The target is an S24 family peptidase from Enterobacteriaceae, possibly just one domain of it.

Target sequence: MGFPSPATDYIEERISLDKRLIAHPSATYFMRAGNSYWRAGIQQGALLIVDRATTPCDGSVVVCKLAGEFHIRRFRTHPYKHLESLDGDGRKDRINTEDDDGIFGVVIHAVNDMRMMEFDDNPVM

The starting design is a helical minibinder of 67 residues: SAKKELEKLLEKYKEKLKKMPAYLKPLNQMAEGFYEVADENPELREELYKRFIINLREFMKFVKENQ

In silico complex, binder last:
């Protein structure tokens, strides 16, 4: 019984739509990460698998709208509902429904492309 | 084809969101993700394009509900 080659294993694991990655196919979105979110281990250029049918809980990584812009943040429930930055200094922002802040969906998987890890300091979304 | 329908819908929504750059950015990020997944999964590609069309329509509903 032989070992699969490293390149073959990488390809077969990297972008698989099998049962492990897709909890709710009709509620699943794919997004390219525009920034490095190092507090969650997400590299710039990662493929984000976002599920709108999963209810966020404390510690969930979410795609959210804050103050008119889309962000990727960590959702926290205590001492009050807020969103923590996953880069920089870990800024915390309270969710304000009067400003139409809200959570679009939960990031359930992030797939880093290890060949692209060299360029993780390009701050975009 | 579903790919051509998806491309047309993406162009339509990019035009609609020109005045709303906060929503245009995530739309572009979704488009990049959609095409990567479809290109890397050729046996599912047609079904994936159909699902992405549904995803785009649901995203636009989200945009309208949060304006």
């Amino acid at each position: 019984m032989g070992f699969p080659s490293p390149a073959t294993d990488y390809i077969e694991e990297r972008i698989s739509l099998d049962k492990r990655l897709i909890a709710h196919p009709s509620a699943t979105y794919f997004m390219r990460a525009g920034n490095s979110y190092w507090r969650a281990g997400i590299q710039q250029g990662a493929l984000l698998i976002v599920d709108r049918a999963t209810t966020p809980c404390d510690g969930s990584v979410v795609v959210c709208k804050l103050a008119g812009e889309f962000h990727i943040r960590r959702f926290r429930t205590h001492p009050y509902k807020h969103l923590e930055s996953l880069d920089g200094d870990g800024r915390k922002d309270r969710i304000n429904t009067e400003d139409d802040d809200g959570i679009f969906g939960v990031v359930i998987h992030a797939v880093n492309d290890m060949r692209m890890m060299e360029f993780d300091d390009n701050p975009v979304m | 084809s579903a790919k051509k329908e998806l491309e047309k819908l993406l162009e339509k929504y990019k035009e609609k969101l020109k005045k709303m750059p906060a929503y245009l950015k995530p739309l572009n990020q979704m488009a990049e993700g959609f095409y990567e997944v479809a290109d890397e999964n050729p046996e599912l590609r047609e079904e994936l394009y159909k699902r992405f069309i549904i995803n785009l329509r649901e995203f636009m509903k989200f945009v309208k509900e949060n304006q």

The site on the target consists of strand residues, including Thr28 through Ala33, Leu47, Val63, Lys65, Phe70 and Phe104, and loop residues such as Arg14 and Pro25. The binder faces it with helices 2 and 3. All structures and binding changes here are computed predictions rather than observations. Each mutant is made from, and compared with, the template, meaning the best design so far.

## Position 37

Problem: Binder Val37, in helix 2, rests against target Leu17, Phe30 and Leu47. What does glycine in place of Val37 do?

Solution: Computed binding goes down sharply, and the model cannot place the binder with confidence. Glycine probably leaves this hydrophobic patch uncovered and may also loosen the helix.

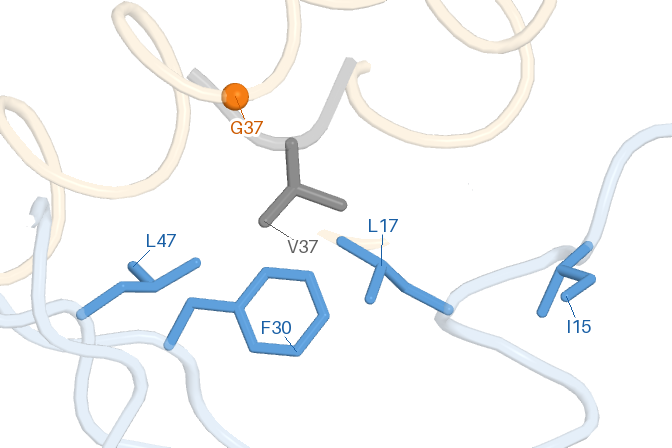
Glycine in place of Val37 near target Leu17, Phe30 and Leu47, with the old side chain gray, the new residue orange and target residues blue. Dashes in these pictures mark polar contacts in a single prediction; the text goes by what most predictions agree on, which may be fewer bonds.

## Positions 34 and 40

Problem: Binder Phe34 lies against target Phe30, while Glu40 grazes target Arg14. How does a mutant fare with valine in place of Phe34 and alanine in place of Glu40?

Solution: It is a poorer predicted binder. Val34 hardly reaches target Phe30, and Ala40 makes no lasting contact. Lost aromatic packing is the likelier cause, though neither change is tested alone.

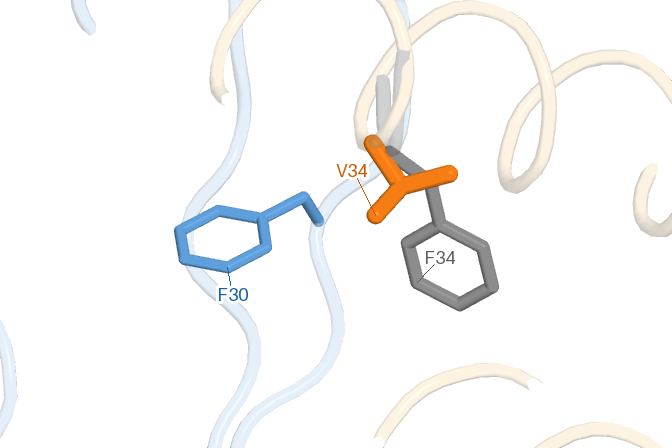
Valine in place of Phe34, beside target Phe30.

## Position 23

Problem: Binder Tyr23, in helix 2, hydrogen-bonds to target Lys65 and leans on both Lys65 and Phe70. What follows from leucine in place of Tyr23?

Solution: Predicted binding stays about level, so Tyr23 remains. Leucine keeps only the Phe70 contact, while binder Phe62 picks up target Ile103. The tyrosine's hydrogen bond seems dispensable.

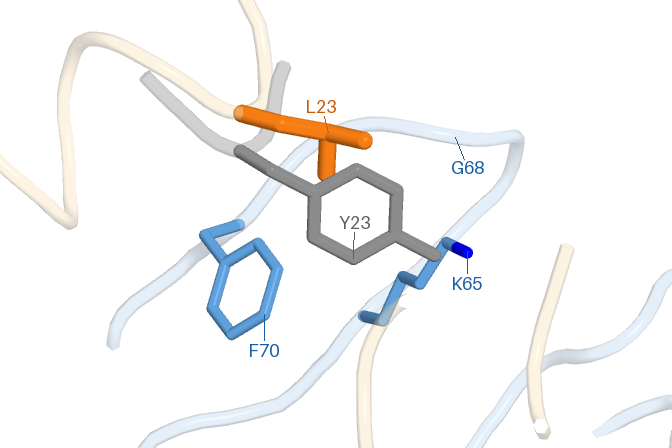
Leucine in place of Tyr23, with target Lys65 and Phe70.

## Positions 29 and 36

Problem: In helix 2, binder Gln29 hydrogen-bonds to the backbone of target Arg32 through both its backbone and its side chain, and Glu36 forms a salt bridge with that arginine. What about phenylalanine in place of Gln29 with arginine in place of Glu36?

Solution: The calculation strongly disfavors the pair and finds no reliable binding arrangement. Arg36 may repel target Arg32, or the ring may crowd the strand; the effects cannot be separated.

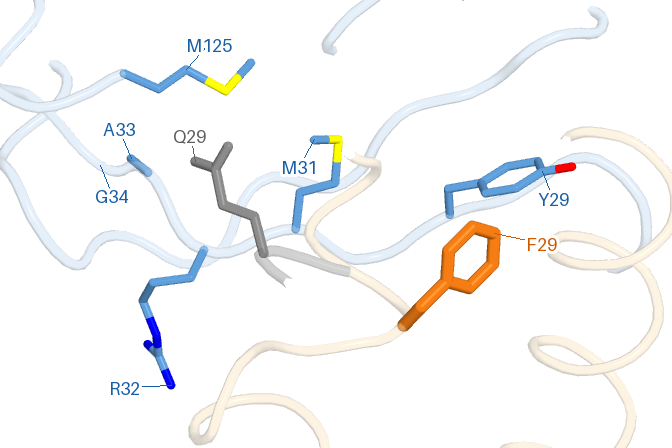
Phenylalanine in place of Gln29, overlaid on the template's pose near target Met31, Arg32 and Gly34.

## Positions 26 and 55

Problem: Binder Pro26, in helix 2, touches target Phe70. Asn55, in helix 3, hydrogen-bonds to the backbone of target Thr28, lies against target Tyr29 and bonds to it through its own backbone. What happens with asparagine in place of Pro26 and methionine in place of Asn55?

Solution: These changes are expected to reduce affinity greatly, and the docking becomes uncertain. A polar amide may suit Phe70 poorly, and methionine cannot replace the asparagine's side-chain hydrogen bond. Either could be responsible.

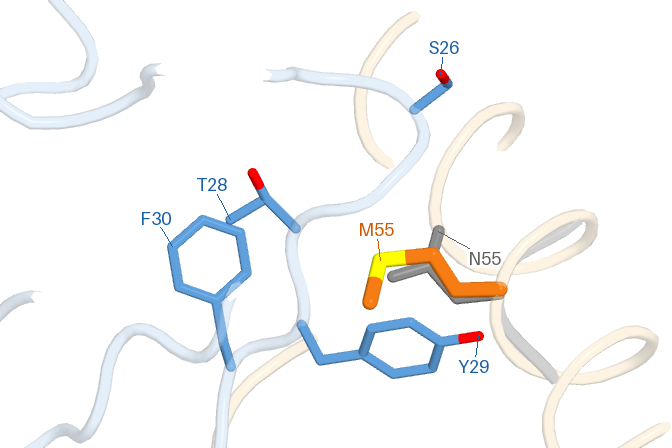
Methionine in place of Asn55, overlaid on the template's pose near target Thr28 and Tyr29.

## Position 26

Problem: Binder Pro26 contacts only target Phe70. How does phenylalanine in place of Pro26 compare?

Solution: This mutant is a better predicted binder and becomes the template. The ring reaches target Met31, Val63, Phe70 and Phe104, apparently filling a hydrophobic pocket that proline leaves open. That seems to outweigh the contacts lost from binder Met30, Phe59 and Asn66 to target Met31, Phe104 and Lys65, respectively.

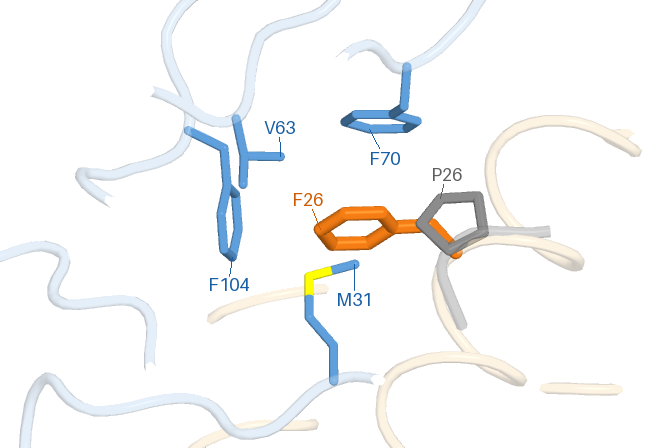
Phenylalanine in place of Pro26, among target Met31, Val63, Phe70 and Phe104.

## Position 55

Problem: Binder Asn55 hydrogen-bonds to target Thr28 and Tyr29. What is the effect of lysine in place of Asn55?

Solution: The calculation has no clear preference, and Asn55 stays. Lysine bonds to the backbone of target Ser26 instead of Thr28, lies along Ala27 and Tyr29, and keeps the backbone bond to Tyr29. One hydrogen-bond donor plausibly stands in for another.

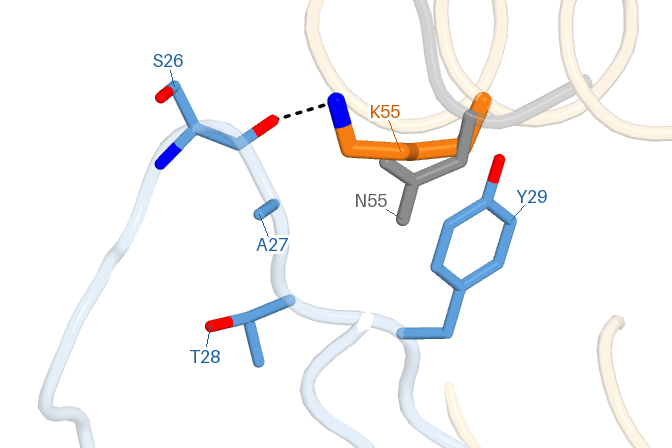
Lysine in place of Asn55, along target Ser26, Ala27, Thr28 and Tyr29.

## Position 26 again

Problem: Binder Phe26 sits among target Met31, Val63, Phe70 and Phe104. What does tyrosine in place of Phe26 do?

Solution: It is predicted to diminish binding severely, leaving no trustworthy model of the complex. The only addition is a hydroxyl, which probably finds neither room nor a polar partner in the pocket.

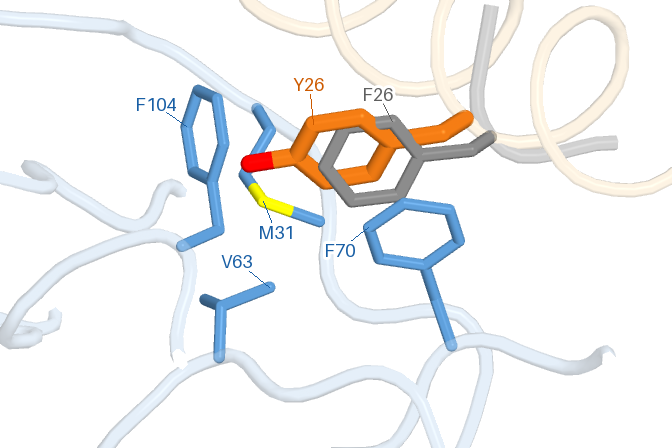
Tyrosine in place of Phe26, with target Met31, Val63, Phe70 and Phe104.

## Positions 55 and 66

Problem: Binder Asn55 bonds to target Thr28 and Tyr29, while Asn66 now only brushes target Lys65 and Asp101. What comes of threonine in place of Asn55 and alanine in place of Asn66?

Solution: Computed binding goes down. Thr55 keeps the Tyr29 contacts but lacks the bond to Thr28, and Ala66 has no consistent partner. Threonine may be too short to reach the target backbone, though the other change could contribute.

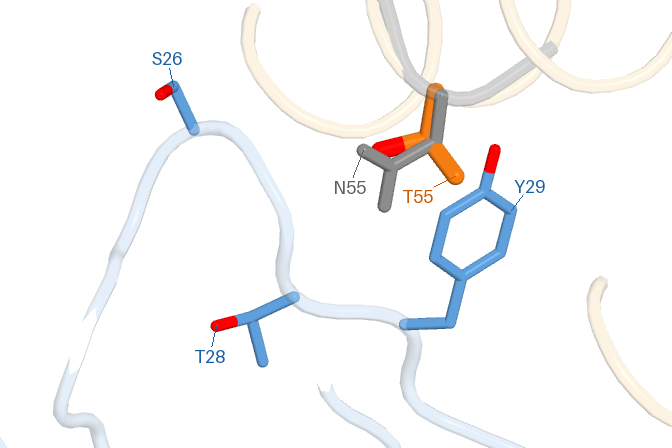
Threonine in place of Asn55, near target Thr28 and Tyr29.

## Positions 29 and 51

Problem: Binder Gln29 now lies on target Met31 as well as bonding to Arg32, and Arg51, in helix 3, skims target Pro25. How do asparagine in place of Gln29 and alanine in place of Arg51 fare?

Solution: Together they are expected to reduce affinity. Asn29 retains only the bond between backbones, while Ala51 still skims Pro25. The contacts point to the shorter reach at position 29, without isolating it.

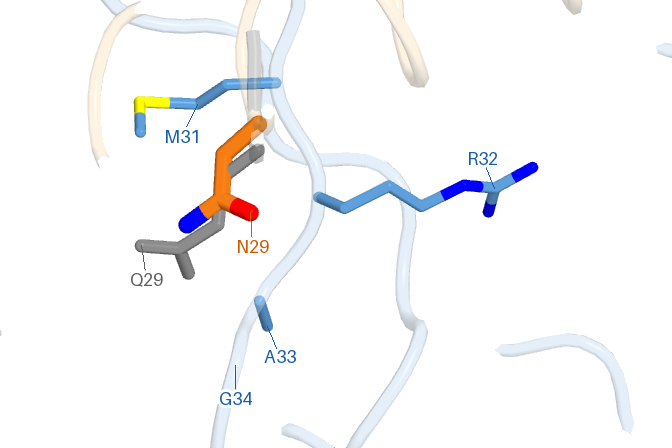
Asparagine in place of Gln29, near target Met31 and Arg32.

## Positions 23 and 62

Problem: Binder Tyr23 contacts target Lys65 and Phe70, and Phe62, in helix 3, rests on target Phe70 and Phe104. What results from aspartate in place of Tyr23 and tryptophan in place of Phe62?

Solution: The pair is predicted to boost binding, and both changes enter the template. Asp23 forms a salt bridge with target Lys65, while Trp62 covers Lys65 and Gly102 as well as Phe70 and Phe104. Binder Arg51 gains a hydrogen bond to the backbone of target Pro25, and Phe59 regains target Phe104. Charge pairing and the broader ring may both help, but their shares are unknown.

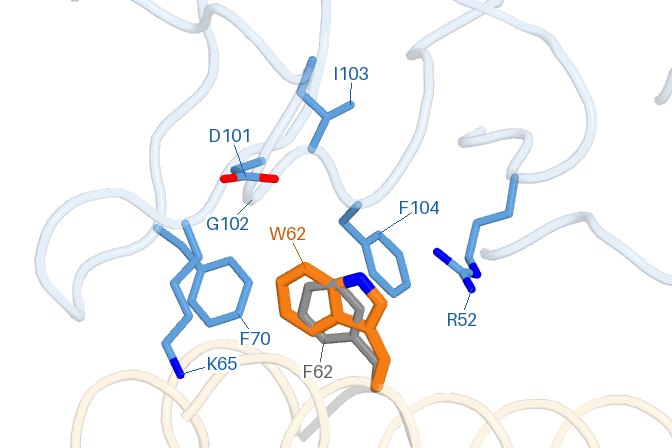
Tryptophan in place of Phe62, with target Lys65, Phe70, Gly102 and Phe104.

## Position 29

Problem: Binder Gln29 lies on target Met31 and bonds to the Arg32 backbone. What about leucine in place of Gln29?

Solution: Expected affinity hardly moves, so Gln29 is kept. Leucine preserves the bond between backbones and fits against target Met31, Arg32 and Gly34, while binder Met30 and Glu32 gain contacts with Met31 and Arg32, respectively. Extra packing may offset the missing side-chain hydrogen bond.

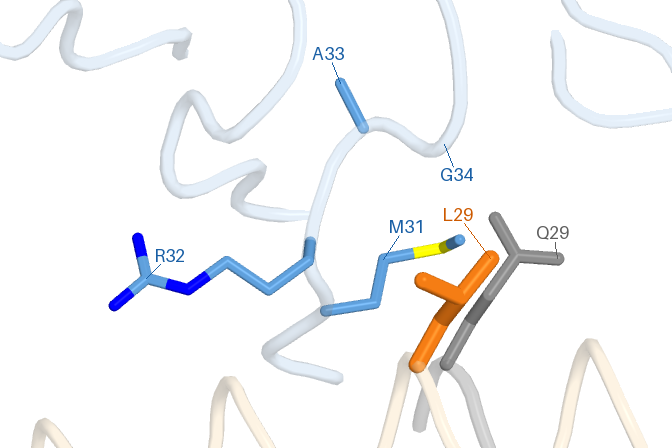
Leucine in place of Gln29, beside target Met31, Arg32 and Gly34.

## Position 43

Problem: In the current template, binder Glu43 of helix 3 forms a salt bridge with target Arg14. What does aspartate in place of Glu43 do?

Solution: Computed binding is much the same, and the template stands. The shorter acid loses the bridge, and binder Arg51 loses its bond to target Pro25, suggesting that neither contact contributes much.

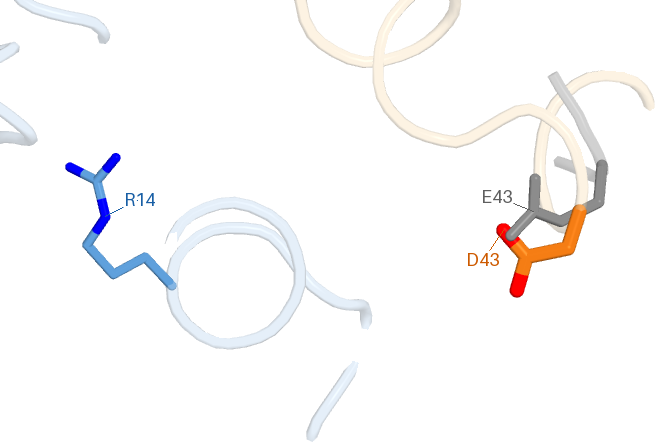
Aspartate in place of Glu43, with target Arg14.

## Position 36

Problem: Binder Glu36 pairs with the charge of target Arg32. How does aspartate in place of Glu36 compare?

Solution: The mutant is an equally good predicted binder, roughly, and is not adopted. Asp36 keeps the salt bridge and nestles against target Arg32, as does binder Glu32, while the Glu43 bridge lapses. Either acid seems able to reach the flexible arginine.

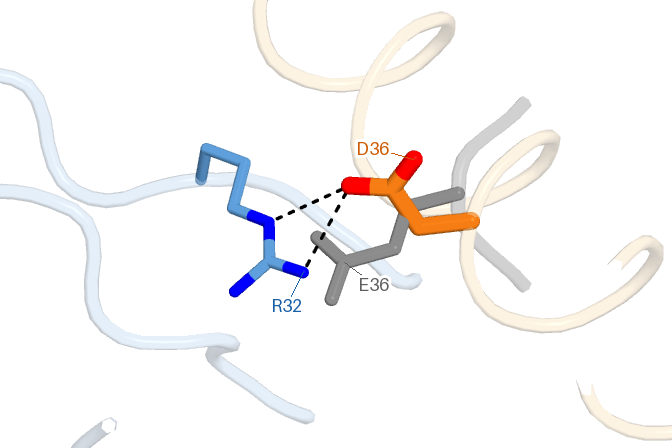
Aspartate in place of Glu36, facing target Arg32.

## Positions 23 and 33

Problem: Binder Asp23 pairs with target Lys65, and Gly33, in helix 2, lightly touches target Phe30, Met31, Arg32 and Leu47. What happens with tryptophan in place of Asp23 and valine in place of Gly33?

Solution: Computed binding goes down steeply. Trp23 trades the salt bridge for packing on target Lys65 and Phe70, and Val33 presses on Phe30, Met31 and Arg32. Binder Arg51 gains a bridge to target Asp18, but Gln29 loses its hold on target Met31 and Arg32. Valine may wedge the helix off the strand, although the tryptophan could share the blame.

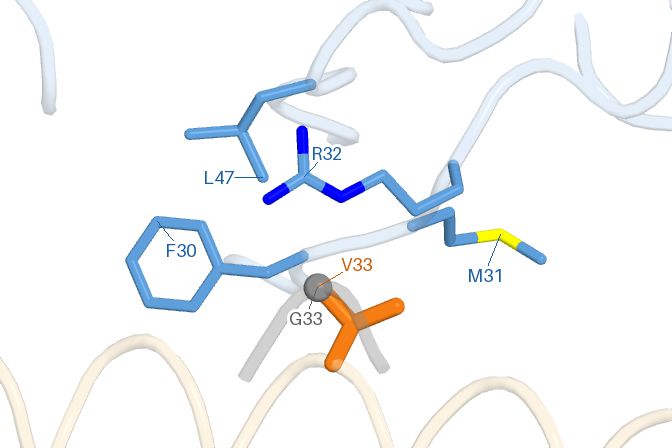
Valine in place of Gly33, near target Phe30, Met31, Arg32 and Leu47.

## Position 36 again

Problem: Binder Glu36 bridges to target Arg32. What follows from methionine in place of Glu36?

Solution: The calculation rates the two about equally, so Glu36 remains. Met36 lies against target Arg32 and Leu47, binder Glu32 also meets Arg32, and the Glu43 bridge drops out. Nonpolar contact can apparently substitute for charge here.

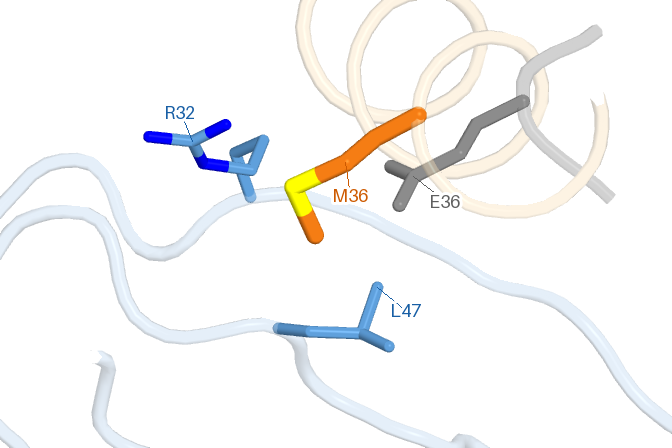
Methionine in place of Glu36, with target Arg32 and Leu47.

## Position 51

Problem: Binder Arg51 rests on target Pro25 and hydrogen-bonds to its backbone. What is the effect of histidine in place of Arg51?

Solution: Predicted binding is essentially unchanged, and Arg51 stays. Histidine touches target Leu21, Pro25 and Thr28 and bonds to the backbones of Pro25 and Thr28, while binder Glu43 loses its bridge. The contacts do not explain why the closer fit brings no gain.

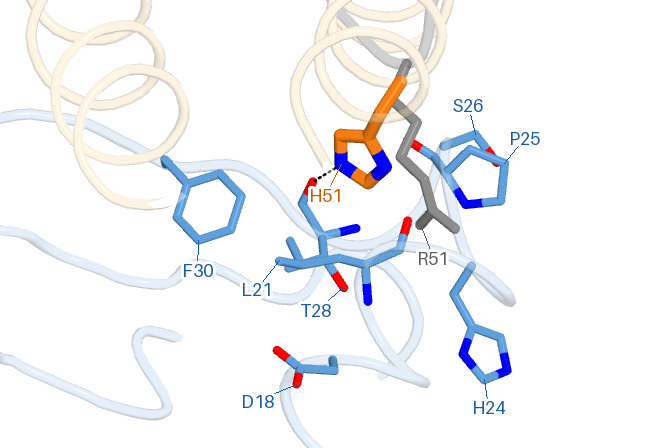
Histidine in place of Arg51, among target Leu21, Pro25 and Thr28.

## Positions 23 and 55

Problem: Binder Asp23 pairs with target Lys65, and Asn55 bonds to target Thr28 and Tyr29. How does a mutant fare with tyrosine in place of Asp23 and leucine in place of Asn55?

Solution: It is disfavored by the calculation. Tyr23 recovers its original contacts, and Leu55 lies along target Ala27, Thr28 and Tyr29 without the bond to Thr28. Binder Glu32 and Phe59 gain contacts, but Trp62 leaves target Lys65 and Arg51 loses its hydrogen bond. Giving up the salt bridge, the Thr28 bond or both may account for the decline.

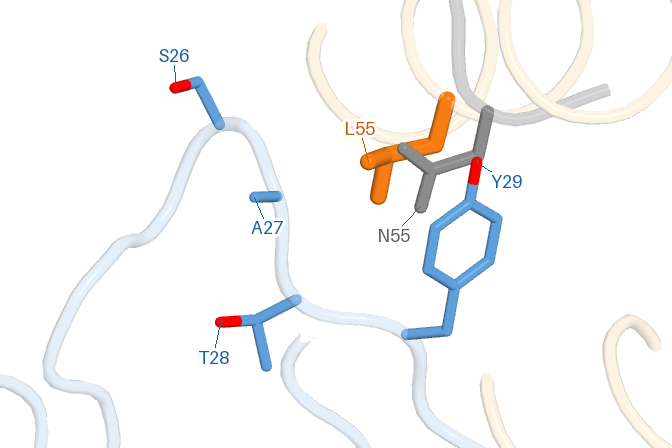
Leucine in place of Asn55, along target Ala27, Thr28 and Tyr29.

## Position 41

Problem: Binder Asn41 sits in a loop, with no persistent target contact. What does methionine in place of Asn41 do?

Solution: It is expected to leave affinity about where it is, and Asn41 is retained. Methionine finds no stable partner either, which likely explains the result, and the bond from binder Arg51 to target Pro25 lapses at little apparent cost.

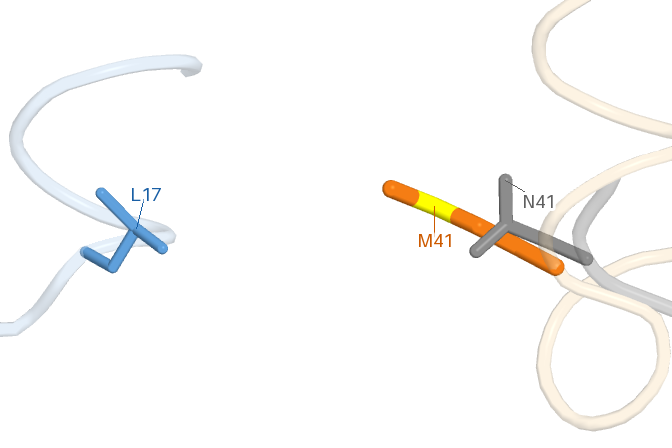
Methionine in place of Asn41, with target Leu17.

## The resulting design

The best design has aspartate in place of Tyr23, phenylalanine in place of Pro26 and tryptophan in place of Phe62. It is a far better predicted binder than the start, with a confidently modelled interface.

Final sequence: SAKKELEKLLEKYKEKLKKMPADLKFLNQMAEGFYEVADENPELREELYKRFIINLREFMKWVKENQ

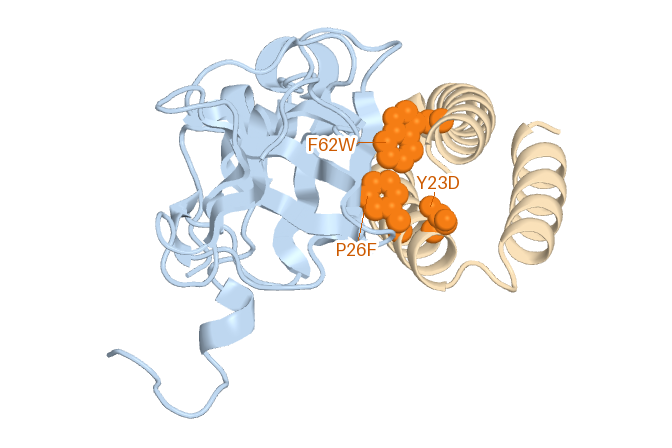
The final complex, with the target pale blue, the binder pale orange and the side chains that differ from the start as orange spheres.

## What this target wants

The predictions favor covering two hydrophobic areas. Target Met31, Val63, Phe70 and Phe104 take phenylalanine at binder position 26, with Phe59 and Trp62 alongside. Target Phe30 and Leu47 take Val37, with Phe34 also on Phe30. Aspartate at binder position 23, facing target Lys65, is favored in combination with Trp62.

Along the target strand from Thr28 to Arg32, the results suggest keeping glutamine or leucine at binder position 29, glycine at 33, and a donor that reaches the target backbone, asparagine or lysine, at 55. Position 36 accepts either acid or methionine, and the single changes at 41, 43 and 51 make little predicted difference.

The clearest things to avoid are tyrosine at binder position 26 and glycine at 37. Asparagine at 26, asparagine or phenylalanine at 29, valine at 33 or 34, arginine at 36, and methionine, threonine or leucine at 55 are also suspect, although each is disfavored only as part of a pair.